Designing a minibinder against an SRPBCC domain-containing protein

The target is an SRPBCC domain-containing protein from Gammaproteobacteria.

Target sequence: MAEILHQLFIKAPPNKIYQALTEQKGLASWWTRYVRTEALVNSIAEFTFNKGQVHLRMKILRLILNKAVVWHCLGGHPEWEDTQIYFELEPSGTGTIVHFAHRGWKRSTGILPQCSFDWARYLMSLRAYIEKGKGYPARD

Starting binder sequence: SVKDEIAAEFASDPKEESAAREFLESLDELEDIDDNNEIFRLAFSIAARYARKHGIDEDEGFYLFAELWRNRPSIAELKEAQQ

Predicted structure:
Amino acid sequence: MAEILHQLFIKAPPNKIYQALTEQKGLASWWTRYVRTEALVNSIAEFTFNKGQVHLRMKILRLILNKAVVWHCLGGHPEWEDTQIYFELEPSGTGTIVHFAHRGWKRSTGILPQCSFDWARYLMSLRAYIEKGKGYPARD
Amino acid sequence: SVKDEIAAEFASDPKEESAAREFLESLDELEDIDDNNEIFRLAFSIAARYARKHGIDEDEGFYLFAELWRNRPSIAELKEAQQ
Repeated sequence: MAEILHQLFIKAPPNKIYQALTEQKGLASWWTRYVRTEALVNSIAEFTFNKGQVHLRMKILRLILNKAVVWHCLGGHPEWEDTQIYFELEPSGTGTIVHFAHRGWKRSTGILPQCSFDWARYLMSLRAYIEKGKGYPARD
Repeated sequence: SVKDEIAAEFASDPKEESAAREFLESLDELEDIDDNNEIFRLAFSIAARYARKHGIDEDEGFYLFAELWRNRPSIAELKEAQQ
């Protein structure tokens, strides 16, 4: 199985990043404006893109306060189904290293390369939101 | 053209539309790249270059070009348009 891996340094303590990854206001500021989540293990978070044409459903598998967020992809795109998305937060000096992974891809030749670019772009949006107060969620 | 339609869809002003069209014309050099880190590095560098060329804020330009990259025309669509 293939995977997408990224690493990003954000000049903020882990709790600020954890909040941005788990709270509706945060997710709406860096990823997509159309998000519904309760931030509870086993609950389903929903994310909508492209004027309602793309709906992603994520089961929240793991929440380790200020350390880790793990989502299981239930649907939205056939190649995302049963993949998992990991955010792991490592304190480092004056900030935090974010270790990102999107694992469990059945093949590397479908939409994986585009999704890898998209994830890098959204992780930069996350950093901009946290460090500068303005994210760049999906354009409509 | 397909490229003109995509540029018009995602650009918010004439400067962005001109930058978007030029970016879409240059895409052939980028489509064969399999290395995710190389794609990211090139996209950032290209976005900064075209933003500066067209007088667009570099942050706004990067996210515009990210949308153009996601929505770029396929080789089949380009070949069909040329017939």

All structures and binding effects here are model predictions, and experiments might show something different.

Step 1. E16L/Y63R/R72Q is predicted to be harmful relative to the starting binder, our first reference. In that design, binder E16 forms a salt bridge with target R139, Y63 lies against target R121, S125 and Y136, and R72 hydrogen-bonds to target Q114. The variant cannot be placed reliably on the target. An arginine beside target R121 may be repelled, but the other changes also disturb contacts, so none can be singled out.

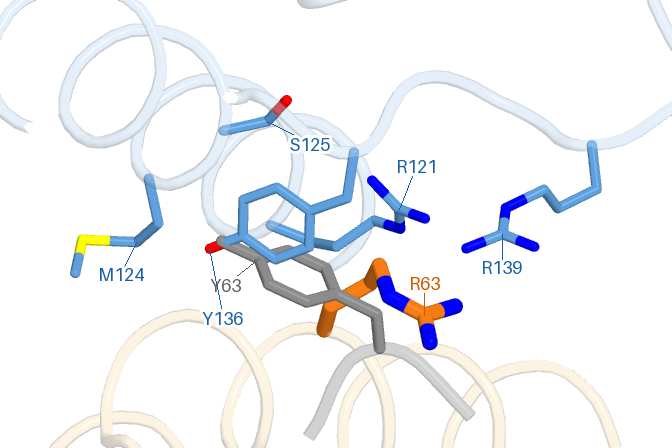
Binder Y63R beside target R121, M124, S125, Y136 and R139, with the old side chain in gray, the new one in orange and target residues in blue. In every panel, a dashed line is a polar contact in that particular model; the text counts only contacts that most of the models share.

Step 2. D59Y/R70Q is also predicted to be harmful. Both positions lie in binder helix 4, where D59 pairs with target K132 and rests against Y136, while R70 pairs with target D118 and rests against Q114. The new complex is too uncertain to read contacts from. Neutral side chains cannot form either salt bridge, which may explain the loss, and the reference stays.

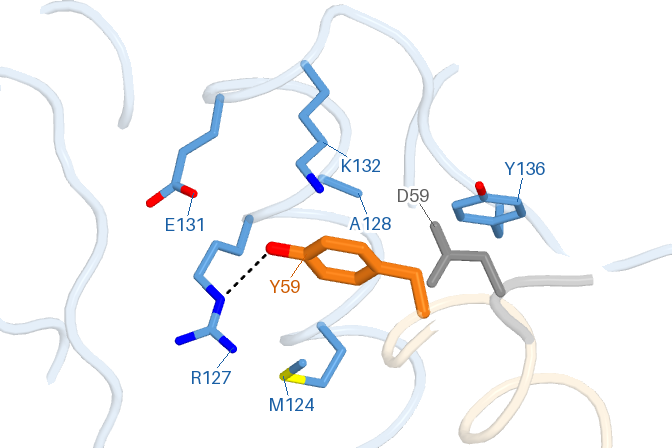
Binder D59Y with target A128, K132 and Y136 among its neighbors.

Step 3. The prediction for Y63F/W69Y is helpful, and this design becomes the reference. Binder F63 keeps the tyrosine's contacts with target R121, S125 and Y136 and adds M124. Y69 still lies against target F117, though the tryptophan's hydrogen bond to Q114 is gone. Elsewhere, binder D59 fits more closely against target K132, while the E16–R139 and A66–R121 contacts between binder and target drop out. A ring without a hydroxyl may suit the greasy surface near M124, but either change could account for the gain.

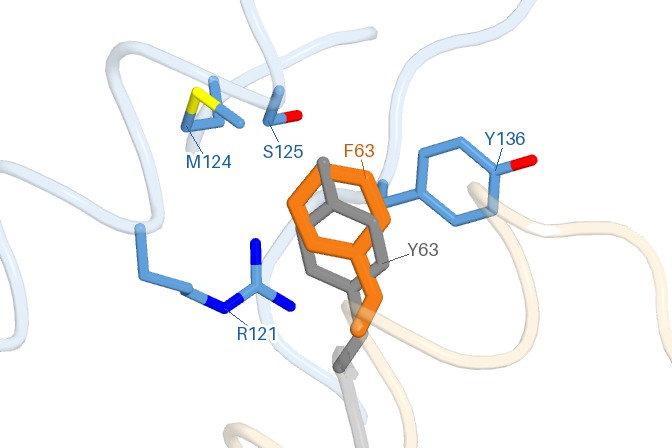
Binder Y63F among target R121, M124, S125 and Y136.

Step 4. F44L/Y69D is predicted to be strongly harmful. In the reference, F44 of binder helix 3 only grazes target M124, whereas Y69 sits against target F117. No dependable binding arrangement emerges for the variant. Aspartate is a poor partner for a phenyl ring, since covering its charge costs hydration, although shrinking F44 might also unsettle the binder's own packing.

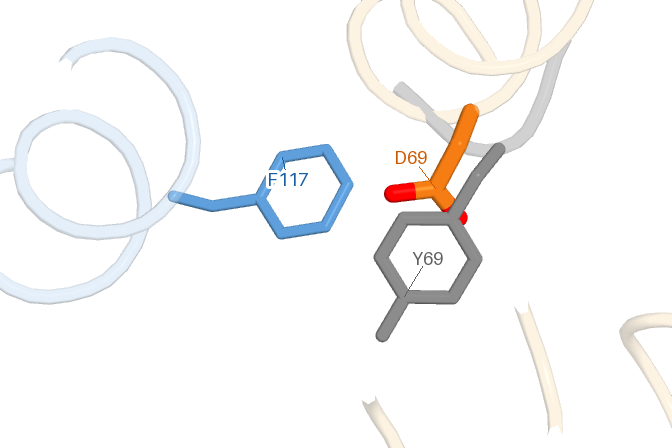
Binder Y69D next to target F117.

Step 5. E67R/R70L comes out as very harmful in the prediction. Before the changes, binder E67 forms a salt bridge with target R121 and touches R139, and R70 forms one with target D118. Afterward the binder's position is uncertain. A likely reading is that R67 brings positive charge between the target's arginines, while L70 offers D118 no polar partner.

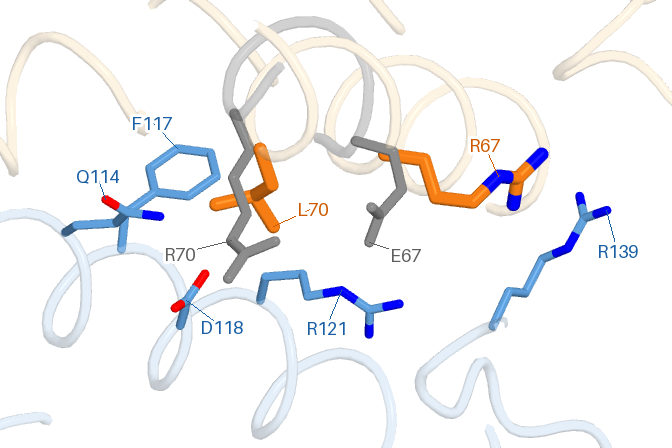
Binder E67R and R70L with target Q114, F117, D118, R121 and R139.

Step 6. F10Y/R70S is predicted to be helpful and gives a new reference. In binder helix 1, Y10 keeps the backbone hydrogen bond that F10 makes to target R139. S70 exchanges the arginine's salt bridge for a hydrogen bond to the same target residue, D118. Binder E16 regains target R139, A66 regains R121, and E67 adds a hydrogen bond to the R139 backbone, although D59 loses its closer packing with K132. Position 70 evidently need not be charged, but its share of the gain is unknown.

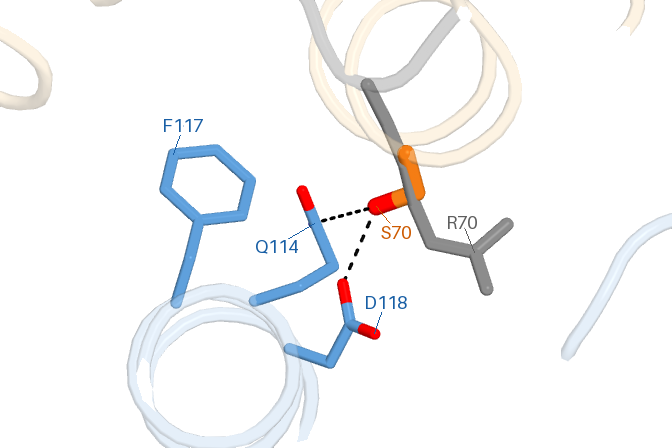
Binder R70S near target Q114, F117 and D118.

Step 7. For F63Y/E67N, the predicted effect is strongly harmful, and the model cannot settle how the proteins meet. One change returns a hydroxyl to the binder ring beside target M124. The other removes the charge that lets binder E67 pair with target R121. Since the starting design forms an interface with Y63, the lost charge is a natural suspect, though the two effects may add up.

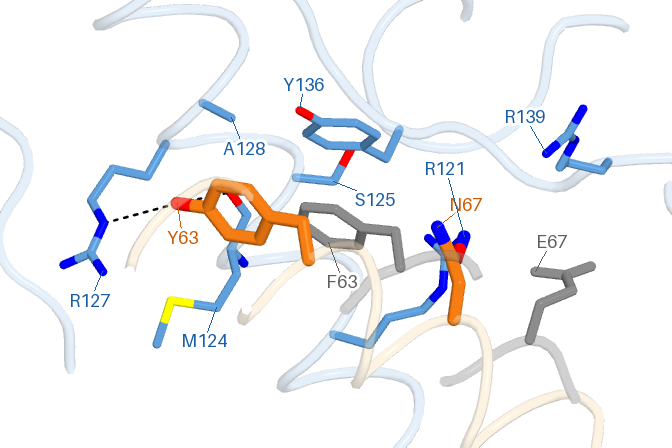
Binder F63Y and E67N with target R121, M124, S125, Y136 and R139.

Step 8. I39V/E67I/R72K is predicted to be very harmful. In the reference, I39 of binder helix 3 contacts target F117, E67 engages target R121 and R139, and R72 hydrogen-bonds to target Q114. The variant has no trustworthy placement. Valine shortens the reach toward F117, isoleucine cannot form a salt bridge, and lysine has different hydrogen-bonding geometry from arginine, so each could contribute.

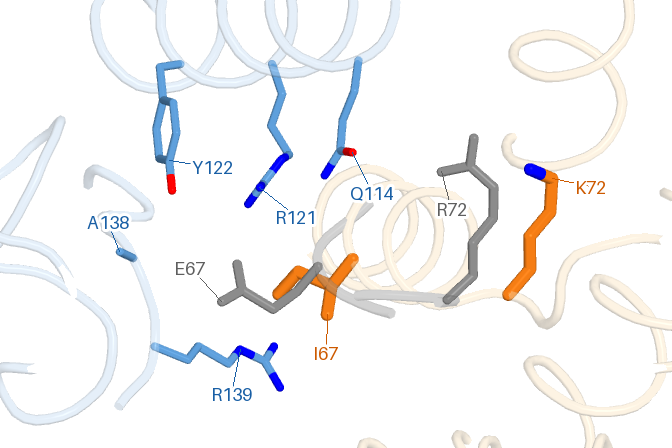
Binder E67I and R72K with target Q114, R121 and R139.

Step 9. E60I alone is predicted to be strongly harmful. The glutamate, in binder helix 4, forms a salt bridge with target K134 and lies against Y136, both in a target loop. With isoleucine, the complex is no longer modelled with confidence. Because this change stands alone, we can assign the loss to position 60, and infer that a branched hydrocarbon cannot replace an acid facing the lysine.

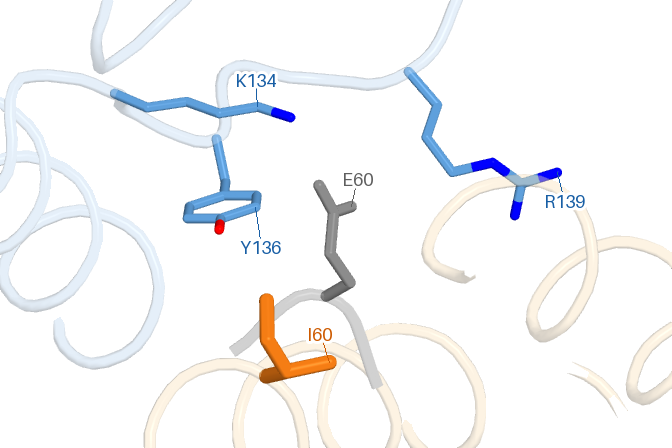
Binder E60I beside target K134, Y136 and R139.

Step 10. Y10I/A11G/E67N is predicted to be harmful. Binder I10 loses the backbone hydrogen bond to target R139 and merely brushes it, as loop position 11 does both before and after. N67 still lies against target R139, but loses the hydrogen bond to its backbone and the salt bridge to R121. Every variant that replaces E67 has fared worse, which suggests that the acid matters, though it is never changed alone.

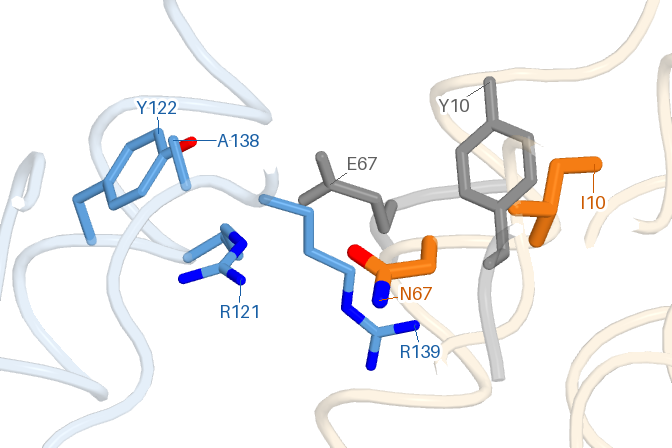
Binder Y10I and E67N with target R121, Y122, A138 and R139.

Step 11. The model predicts I39V/F63W to be very harmful and finds no convincing arrangement for the complex. In the reference, binder I39 meets target F117, and F63 fits among target R121, M124, S125 and Y136. Tryptophan may be too large for that space. However, I39V also appears in the unfavorable step 8, so the shorter side chain could be responsible too.

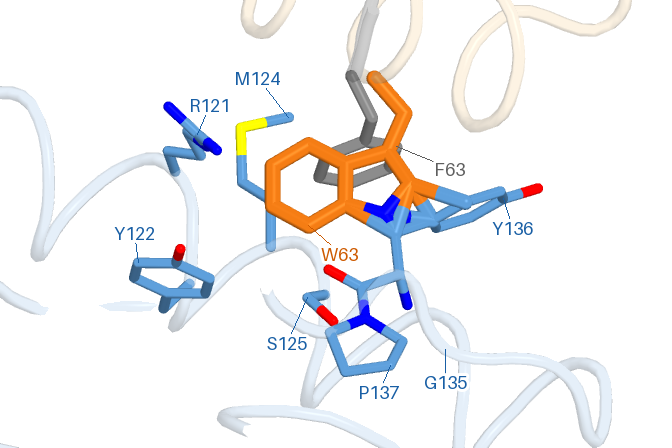
Binder F63W among target R121, M124, S125, Y136 and P137.

Step 12. F63H/R72P is predicted to be strongly harmful, again leaving the binder's placement unclear. Histidine puts a smaller, more polar ring where binder F63 meets target M124 and Y136. Proline lacks the side chain with which binder R72 hydrogen-bonds to target Q114, and it may distort helix 4. Either could explain the result.

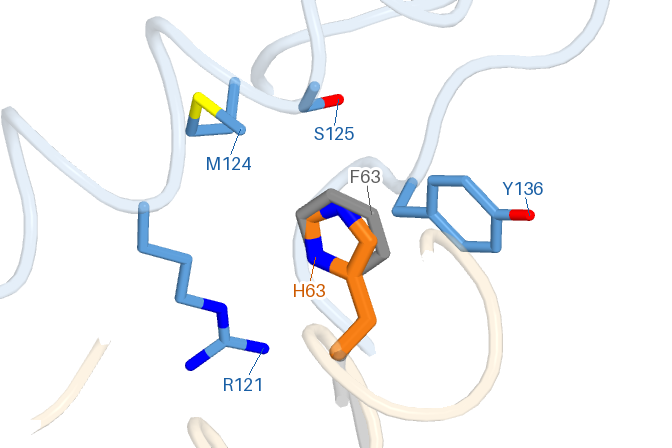
Binder F63H among target R121, M124, S125 and Y136.

Step 13. N36P is predicted to be helpful and is carried into the reference. The asparagine, in binder helix 3, only skims target P113 and S116, whereas proline sits snugly against both. Binder A43 also gains contact with target F117, and E60 adds a hydrogen bond to target Y136, while the E16 salt bridge to target R139 disappears. The gain belongs to this single change, probably because a compact, rigid ring fits this part of the target helix.

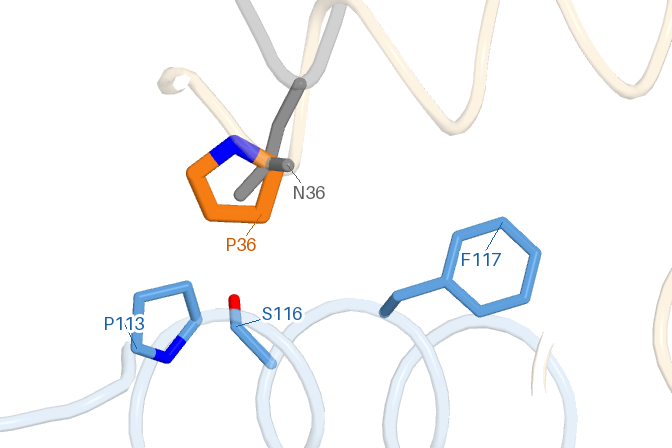
Binder N36P beside target P113, S116 and F117.

Step 14. D28P/H54Y/Q82A is predicted to be helpful, and all three changes join the reference. They lie in binder helices 2, 3 and 4, respectively, and none makes lasting contact with the target before or after. Contacts therefore do not explain the gain. An effect on the binder's own shape or stability is possible.

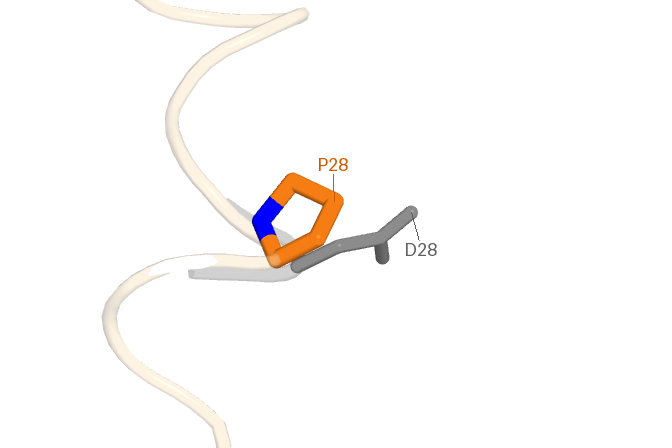
Binder D28P, with no target residue near enough to be drawn.

Step 15. I39T/L42R/G61A is predicted to be harmless, performing about as well as the reference, which is retained. Binder T39 touches target F117 as isoleucine does, and positions 42 and 61 stay clear of the target in both designs. Threonine is branched like isoleucine and has a methyl group, which may be enough to preserve the contact in this combination.

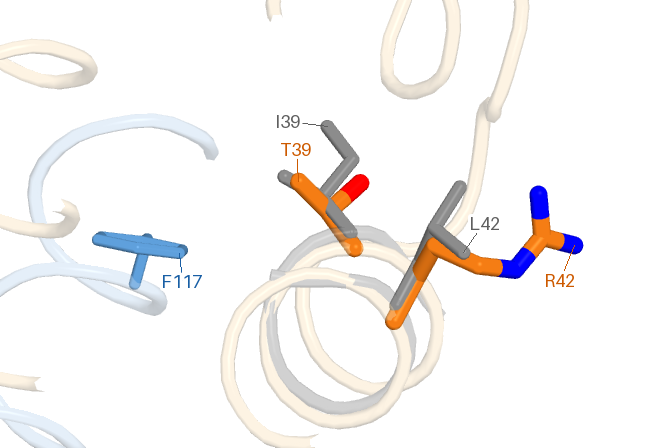
Binder I39T and L42R with target F117.

Step 16. N37D/I39T is predicted to be strongly harmful. Binder N37 lightly touches target H6 and S116, but D37 does not, and T39 now loses target F117. Binder P36 also leaves target P113 and S116, and F40 leaves R121. Helix 3 thus seems to pull away, and new contacts from binder E16, E60 and L64 to target R139 do not compensate. Since I39T is tolerated in step 15, suspicion falls on N37D or on the combination.

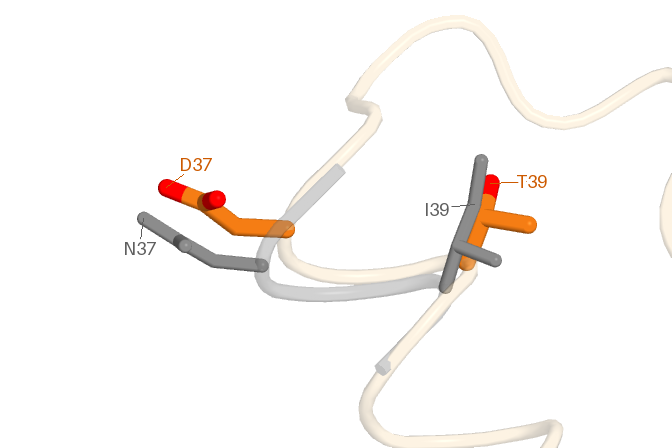
Binder N37D and I39T, with the old binder laid onto the new pose and no target residue near enough to be drawn.

Step 17. By prediction, D57H is very harmful. The aspartate, in the binder loop before helix 4, has only a glancing contact with target Y136, which histidine loses. Meanwhile binder E16, L64 and E67 gain contacts with target R139. These shifts do little to explain so large a loss. Perhaps the aspartate stabilizes the start of the helix, or its charge suits the target's nearby lysines.

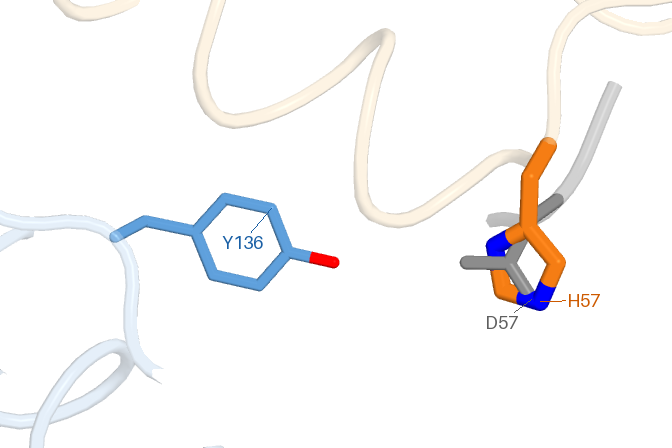
Binder D57H near target Y136.

Step 18. F63K is predicted to be strongly harmful, and no reliable complex is obtained. The change removes the binder ring that lies against target R121, M124, S125 and Y136 and puts a flexible, positively charged chain beside R121. Lost packing and charge repulsion are both plausible causes, consistent with the result for the variant containing R63 in step 1.

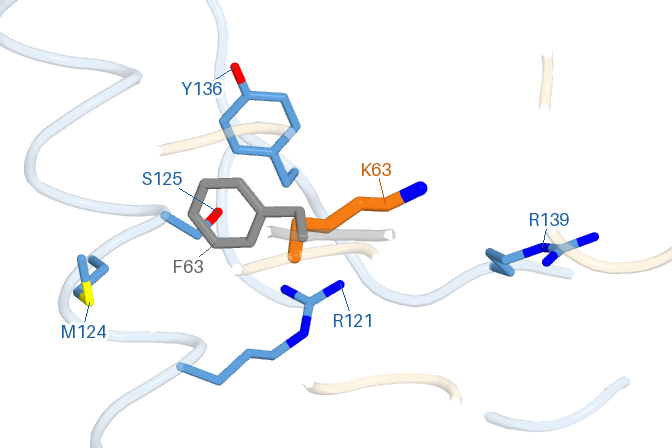
Binder F63K with target R121, M124, S125, Y136 and R139.

The best design overall is the reference from step 14, carrying F10Y/D28P/N36P/H54Y/Y63F/W69Y/R70S/Q82A. It is predicted to be far better than the starting binder, and its interface is modelled with confidence.

Final binder sequence: SVKDEIAAEYASDPKEESAAREFLESLPELEDIDDPNEIFRLAFSIAARYARKYGIDEDEGFFLFAELYSNRPSIAELKEAAQ

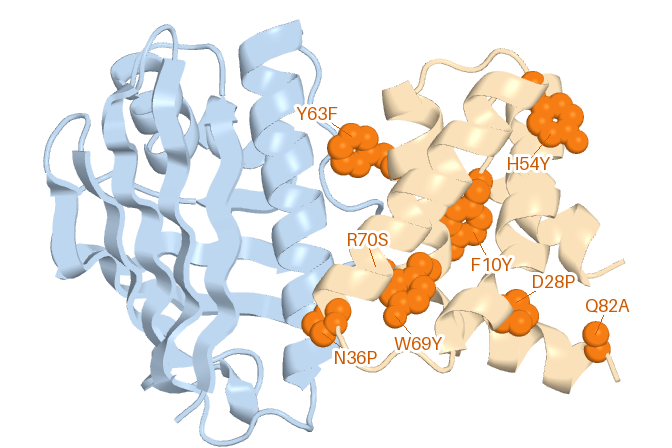
The whole final complex, with the target in pale blue, the binder in pale orange and side chains that differ from the start as orange spheres.

For this target, the predictions favor a nonpolar contact surface on binder helices 3 and 4. Binder I39, F40, A43, A66 and Y69 gather around target F117, F62 and F63 meet target M124, and P36 fits against target P113 and S116. Proline is favored over asparagine at 36. Phenylalanine appears the best choice tried at 63, where lysine is strongly disfavored and designs with arginine, histidine or tryptophan also fare worse, though alongside other changes.

Around this surface, the predictions favor acids facing the target's basic residues: binder D59 with K132, E60 with K134, and E67 with R121. The evidence is most direct for E60. Polar binder side chains serve the remaining edge, with S70 hydrogen-bonding to target Q114 and D118, and R72 to Q114. Binder Y10 rests against target R139, but extra contacts to that arginine do not by themselves signal a better design.

The predictions argue against removing those acids, placing positive charge near target R121, or putting an acid at binder position 69 against target F117. They also favor keeping binder D57 and probably N37, even though both make only faint contact with the target.